# Side chains at the interface of a minibinder and a DinB superfamily protein

The target was a DinB superfamily protein from Bacteroidota.

Target sequence: MLIDKSLQEIEKLLPFFKKTNVKVSAVNVGWHLDHSLKVVNNVCLAIKQSKVENYKSNFSFLKSYILLIGIIPRGKAKAPKNVISTADIFENDILEQLISARINLEEVKKMPAKSHFRHPHFGMLCLKKSLRFLAIHTNHHLKIAQDIIKN

Starting minibinder sequence: MTLEELVRRIGNAADPDEAEEVFLAFAAAERRRNPQLRPALMQDKDGYYLVLILDRNTGKLTIRPAYPDQ

Folding the sequences together gives this model.
Amino acid sequence: MLIDKSLQEIEKLLPFFKKTNVKVSAVNVGWHLDHSLKVVNNVCLAIKQSKVENYKSNFSFLKSYILLIGIIPRGKAKAPKNVISTADIFENDILEQLISARINLEEVKKMPAKSHFRHPHFGMLCLKKSLRFLAIHTNHHLKIAQDIIKN
Amino acid sequence: MTLEELVRRIGNAADPDEAEEVFLAFAAAERRRNPQLRPALMQDKDGYYLVLILDRNTGKLTIRPAYPDQ
């Protein structure tokens, strides 16, 4: 799924942001939407600040696997203790981040191919792979959010 | 693209990005044609790539080292 379609799905799920289902996730729908958008906007900022001359191609088995499958398995990463807080996430905060994400994504799509961000486990991801990563990461949280709502 | 051509192109890739892009193109096409196959790209201790293909139906694992032409 392209990242633009993932952002449309975030908008559709936004009215359900308070929904919870502890059998599916320790956090509510709003957390997943907010987290996804924070990652999109932070990665876009890193790409905008990147310098193409610093780009170093690297091999990572996990990166290649995730890029091929297009799915992040659930339960591979545990949430840090301080991320499981019950902090208030307001609908307007999510909407503002969504607007910013749309603008930021259109801007980074115009940047050189070797614009990049550094992932802590995958290494440097060029522009195309960064956008694919954002789509995969956002969709992972969208599937969890959808499962919270279904049940 | 055949497995033999994939192995040759990966072995002669200029950098990890090229190797990965060639591999992903092959693997995506293979998932459409033969959904039971699970291709993977690994790197050995000397930096050479290994192309692995698992057949989930038979359990057969094919391993192809990808060396440069010389």

All structures and mutation effects were inferred from computational predictions, and none was measured.

## The target loop around F59

Round 1 made the mutation Q43K in the binder's first strand, where the glutamine lay against target F59. Predicted binding was weaker, and the starting design was kept. The variant could not be placed reliably on the target, so its contacts were unknown. A charged lysine may have been a poorer neighbor for the aromatic ring than a neutral amide.

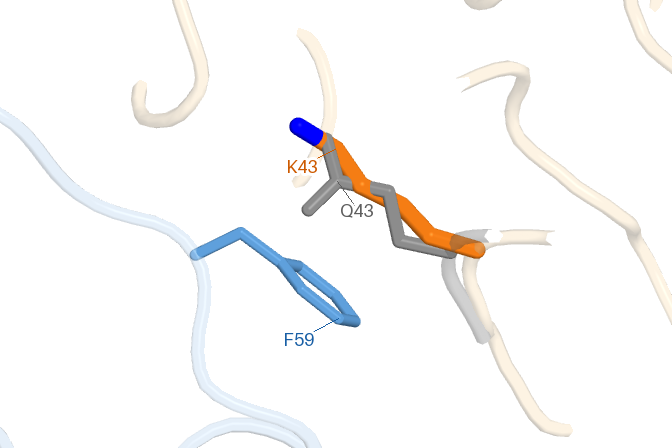
Q43K beside target F59, with the old side chain in gray, the new one in orange and target residues in blue. The close-ups each come from a single predicted structure, whose polar contacts are dashed; the text goes by what most predictions agree on, which may be fewer bonds.

Round 2 tested P16E at the start of the binder's second helix, where the proline nestled against target loop residues S57, N58 and F59. The result was a large predicted loss, with no dependable binding geometry. Proline is compact and rigid and often suits the beginning of a helix, so a flexible, charged glutamate may have cost both fit and local order.

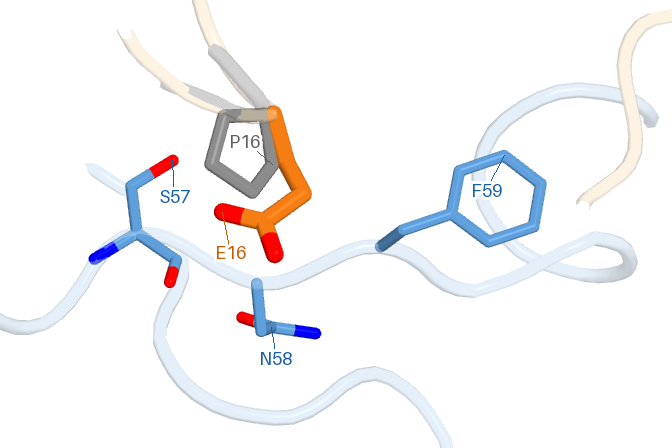
P16E laid onto the earlier design's pose, with target S57, N58 and F59.

## The second helix and neighboring strand positions

In round 3, E21D shortened an acidic side chain on the binder's second helix that only grazed target K129. The variant outperformed the starting design in silico and became the best design so far. D21 formed a salt bridge with K129, a lysine that binder D17 and E20 also paired with in the starting design. Since the charge was unchanged, the benefit probably came from geometry, with the shorter side chain holding its carboxylate in a better place.

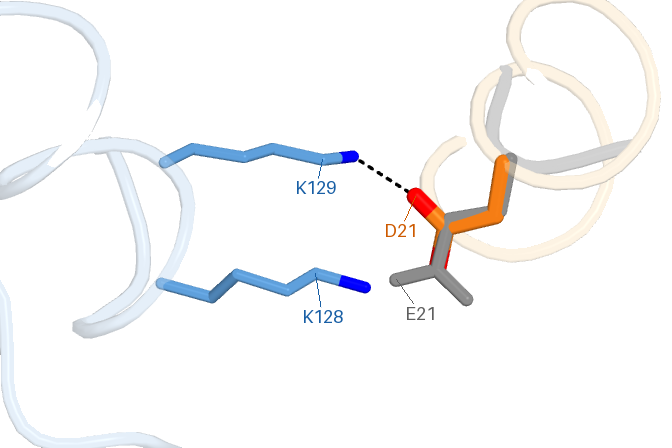
E21D with target K128 and K129.

With D21 carried forward, round 4 introduced L24S at a binder leucine that rested on target L67 and L68. This design ranked far lower. The serine made only marginal contact with L68, which suggested that a small polar group could not replace the nonpolar surface that leucine offered to the target helix.

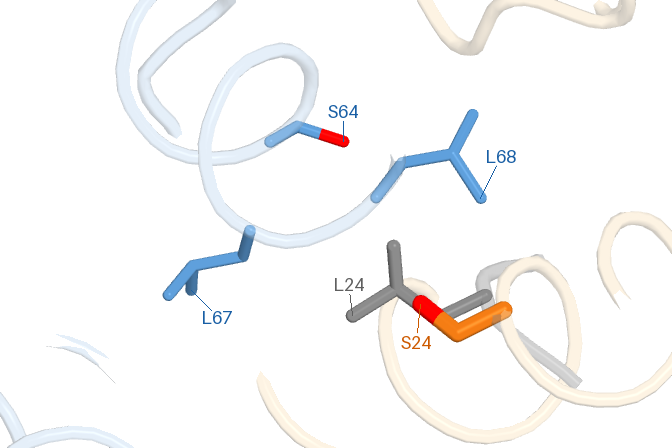
L24S with target S64, L67 and L68.

Round 5 returned to the binder glutamine beside target F59, this time with Q43F. Predicted binding was much weaker, and the position of the binder became uncertain. Two aromatic rings can pair well, but only with enough room and a suitable angle. Together with Q43K, the result suggested that this site preferred glutamine's combination of modest size and neutral polarity.

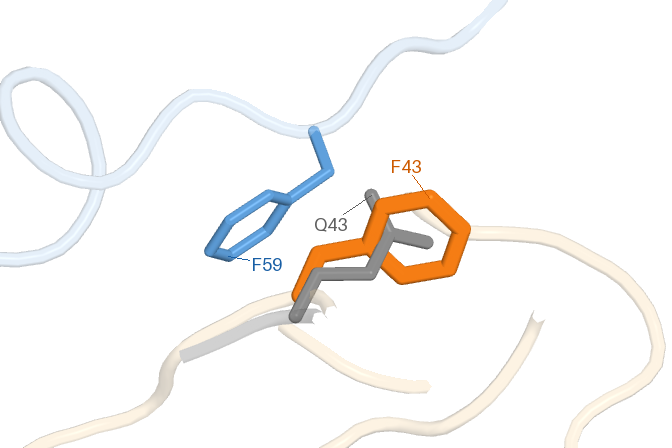
Q43F superimposed on the earlier design's pose, next to target F59.

Round 6 tried R31M farther along the binder's second helix. The arginine had leaned on target L68 and donated a hydrogen bond to its backbone. A large predicted loss followed, without a trustworthy model of the complex. Methionine is also long and flexible, but it lacks arginine's charged, hydrogen-bonding tip, and that difference may have mattered here.

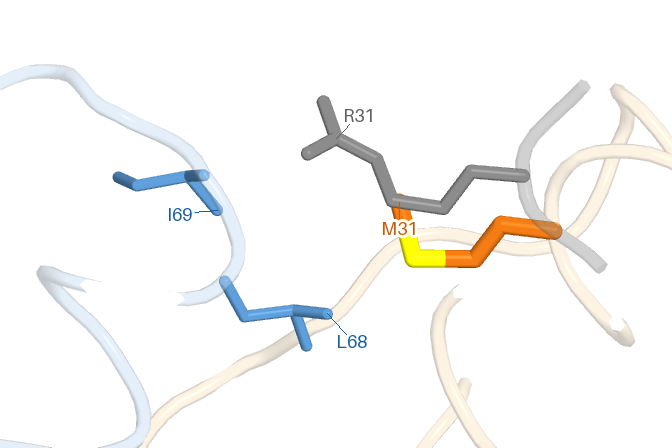
R31M with target L68 and I69.

Round 7 combined two reductions in size, A27G + M42A. Binder A27 had contacted target L68 from the second helix, and M42 had met target F61 from the first strand. The pair gave a predicted gain, and both joined D21 in the best design so far. G27 only skimmed L68, and A42 lightly touched F59 and F61, while binder R31 gained a hydrogen bond to the backbone of target I69. Less bulk may have let the partners settle together differently, although neither mutation could be credited alone.

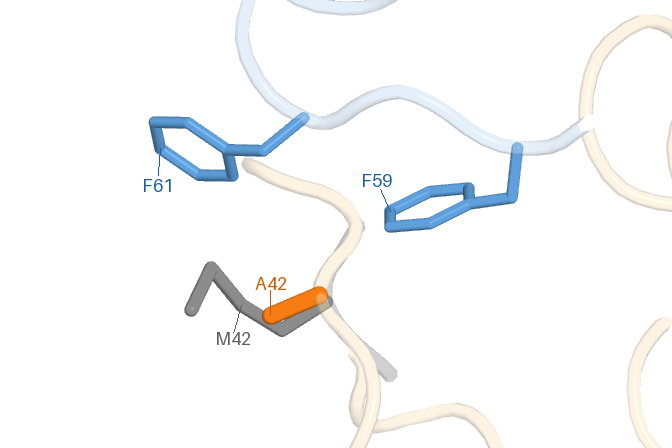
M42A with target F59 and F61.

Round 8 applied R31M to this new background, in which the arginine lay against target I69 and hydrogen-bonded to the backbone of both L68 and I69. The variant underperformed by a wide margin in silico, and no reliable arrangement emerged. A methionine side chain could supply neither hydrogen bond, which plausibly contributed to the loss.

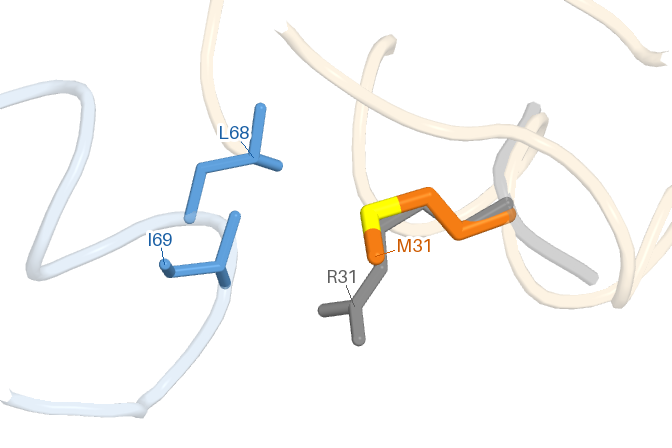
R31M beside target residues L68 and I69.

## Around target F59, K63 and K129

In round 9, L41Y replaced a leucine on the binder's first strand that sat against target F59. The design ranked far below the best design so far, and its contacts could not be assigned with confidence. Tyrosine's broad, rigid ring and hydroxyl may have been too much for a space that accommodated leucine.

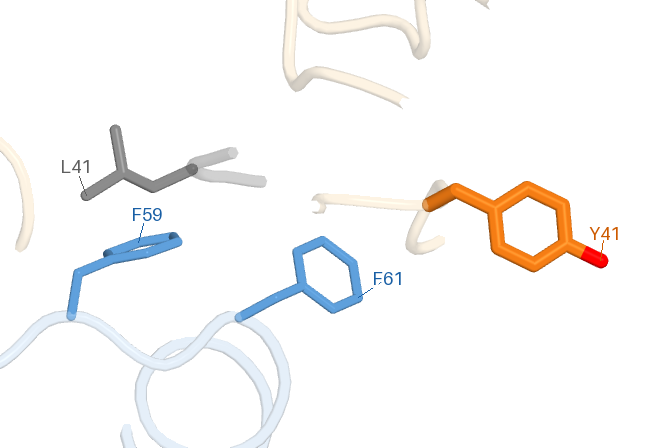
L41Y laid onto the earlier design's pose, with target F59 and F61.

Round 10 made P16D, changing the binder proline that fitted against target S57, N58 and F59. Predicted binding fell sharply, and the binder had no well-defined placement. Aspartate is often comfortable near the start of a helix, so the likelier problem was the exchange of proline's nonpolar ring for a charge against the loop, as with glutamate.

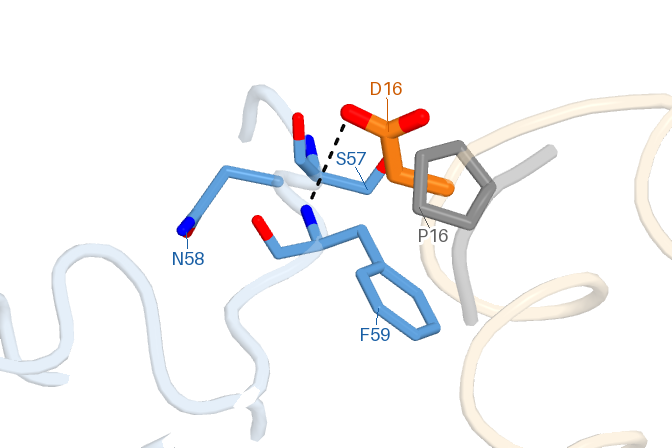
P16D with target S57, N58 and F59.

Round 11 tested E20Y. This binder glutamate formed salt bridges with target K63 and K129, and it both touched and hydrogen-bonded to target S64. The mutation brought a large predicted loss and left the complex unresolved. A bulky, neutral tyrosine presumably could not stand in for a carboxylate that linked lysines from distant parts of the target sequence.

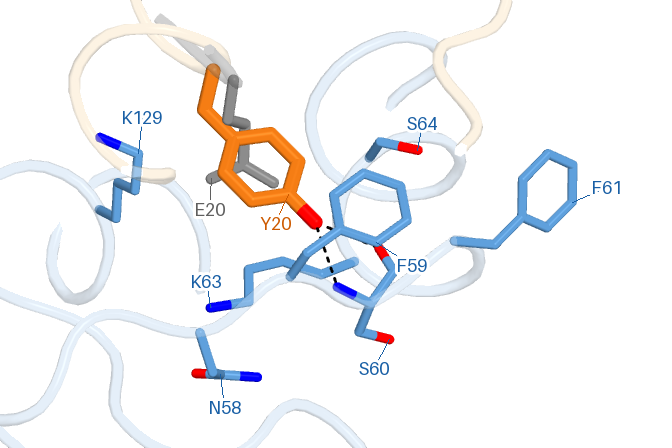
E20Y among target residues including F59, K63, S64 and K129.

Round 12 revisited the binder leucine next to target F59 with L41K. In silico, the variant greatly underperformed, yielding no credible bound position. Lysine would have brought a charge to a nonpolar contact. The tyrosine and lysine results together pointed to a preference for a hydrophobic side chain of moderate size at position 41.

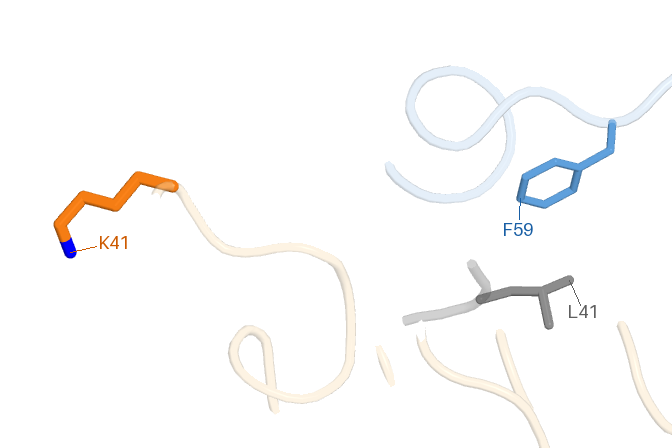
L41K superimposed on the earlier design's pose, beside target F59.

Round 13 paired E20Q + A28L on the binder's second helix. E20 had engaged target K63, S64 and K129, whereas A28 scarcely reached target L68. Predicted binding was far weaker, and the new contacts were uncertain. Glutamine keeps roughly the shape of glutamate without its charge, so lost salt bridges were a plausible cause, consistent with E20Y. Crowding by the larger residue at position 28 could also have been responsible.

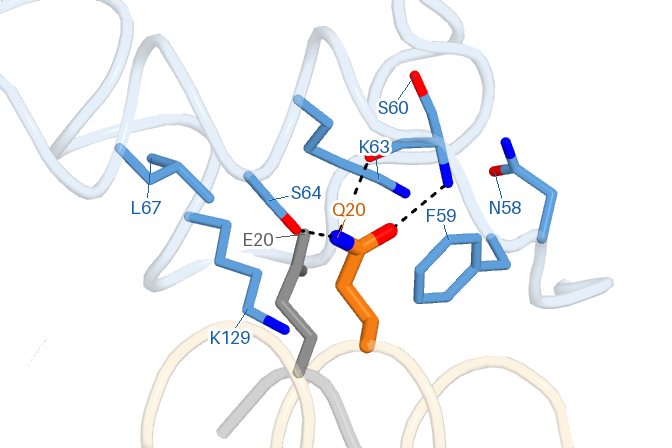
E20Q with nearby target residues, including K63, S64, L67 and K129.

Round 14 introduced P16D + E18D. Binder P16 lay along target S57, N58 and F59, while E18 had no persistent contact with the target. The double mutant ranked much lower and lacked a convincing bound structure. P16D had already caused a large loss alone in this background and was probably sufficient here, so little could be learned about E18D.

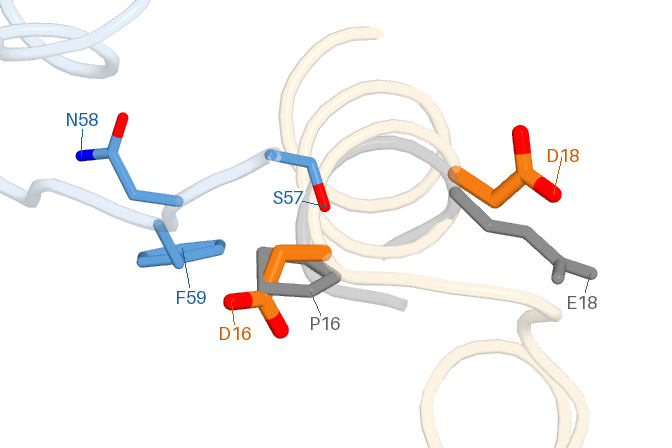
P16D + E18D with target S57, N58 and F59.

## The nonpolar contacts at target L68 and F59

In round 15, F23R replaced a phenylalanine on the binder's second helix that pressed against target L68. The predicted loss was large, and the variant could not be positioned with any certainty. Like L24S, the mutation put a polar group where a hydrophobic side chain had met L68, probably disrupting the same nonpolar patch.

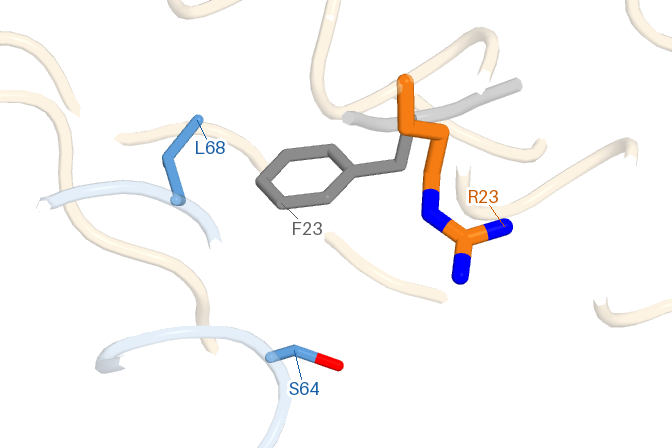
F23R with target S64 and L68.

Round 16 moved to the binder's second strand with Y49I, at a tyrosine that rested against target F59. The variant underperformed the best design so far in silico. I49 retained only a glancing contact with F59. Elsewhere, binder F23 gained contact with target S64, and binder R38 formed a hydrogen bond to target Y65. These additions apparently did not make up for the shorter reach of isoleucine toward F59.

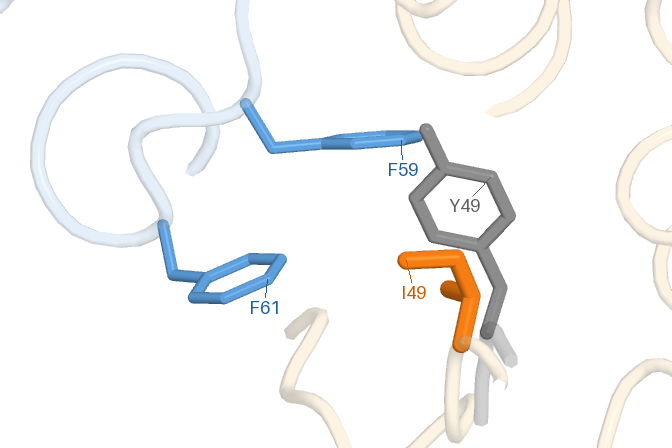
Y49I with target F59 and F61.

Round 17 tried Y49F, removing only the hydroxyl from the same tyrosine beside target F59. Predicted binding was stronger, and F49 was carried forward in the best design so far. The ring kept its contact with F59, while binder R31 lost its hydrogen bonds to the backbone of target L68 and I69. The contacts therefore did not explain the gain. One possibility was that the site favored an aromatic ring but offered no good partner for a hydroxyl.

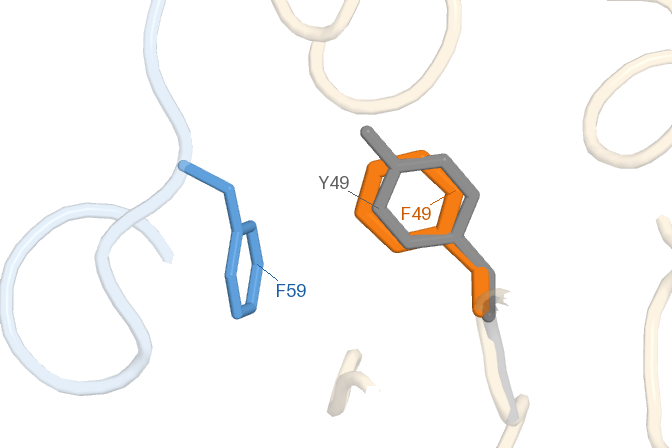
Y49F next to target F59.

Round 18 combined R31M + Q43K. At this stage binder R31 lay across target L68 and I69, and Q43 still met target F59. The combination ranked far lower, with no reliable picture of the interface. Each mutation had been unfavorable alone in earlier backgrounds, so both may have contributed. Because R31's backbone hydrogen bonds were already absent, their removal could not account for this result.

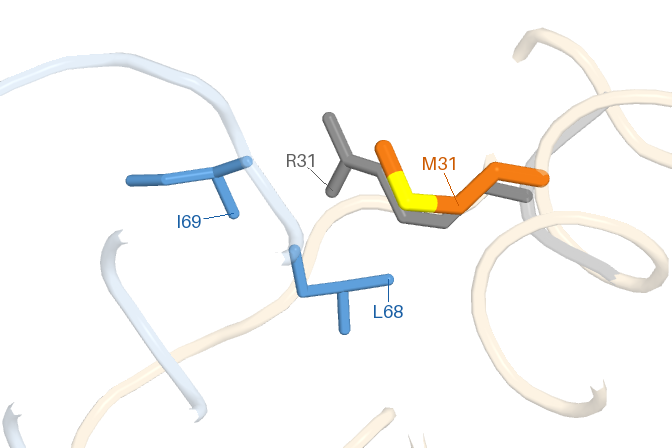
R31M with target L68 and I69.

Round 19 tested R31F + F49L, changing the binder arginine that contacted target L68 and I69 and the phenylalanine that contacted target F59. The outcome was a large predicted loss. F31 still lay against L68 and I69, but the binder shifted, L49 made no lasting contact with the target, and binder Q43 lost its contact with F59. Weaker packing around F59 was a likely contributor, in line with Y49I, although the effects of the two mutations could not be separated.

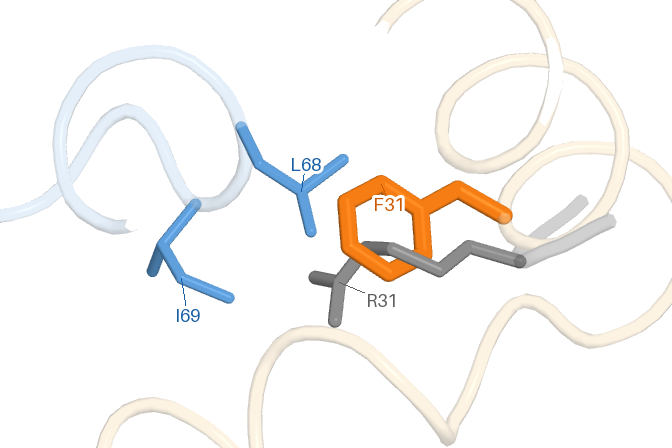
R31F with target L68 and I69.

## The interface as a whole

The best design overall came from round 17. It carried E21D + A27G + M42A + Y49F, ranked far higher than the starting design and had a confidently predicted interface.

Final sequence: MTLEELVRRIGNAADPDEAEDVFLAFGAAERRRNPQLRPALAQDKDGYFLVLILDRNTGKLTIRPAYPDQ

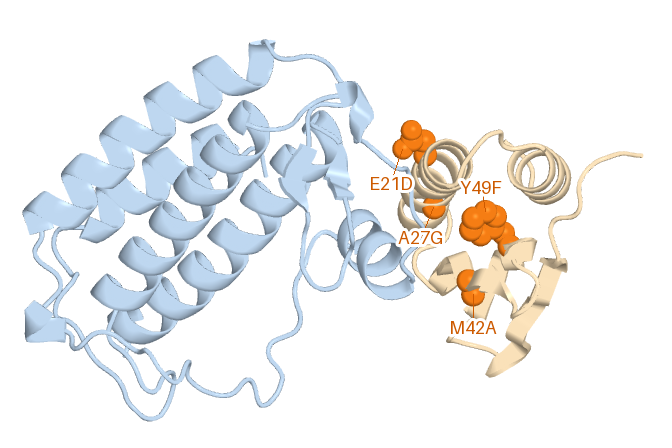
The whole final complex, with the target in pale blue, the binder in pale orange and the side chains that differ from the start as orange spheres.

The predictions favored a binder that fitted closely around target F59. Binder P16 covered the loop from S57 to F59, while L41, Q43 and F49 met F59 from the strands. Among the residues tried, the preferred ones were proline at 16, a medium-sized hydrophobic residue at 41, a neutral amide at 43 and an aromatic ring without a hydroxyl at 49. Nearby, binder D15 touched target S57 and binder A40 touched target F61, though neither was varied.

Facing the target lysines, the predictions favored acidic side chains. Binder E20 bridged target K63 and K129, and aspartate was preferred to glutamate at position 21. Binder D17, also never varied, paired with K129 and hydrogen-bonded to target Y55 and S57. Along the target helix bearing L67, L68 and I69, the favored binder residues were hydrophobic F23 and L24, together with arginine at 31. The small residues G27 and A42 were favored as a pair.

For stronger predicted binding, the changes to avoid were introducing charge at binder positions 16, 41 or 43, placing aromatic rings at 41 or 43, making 23 or 24 polar, neutralizing E20, replacing R31 and removing the ring at 49.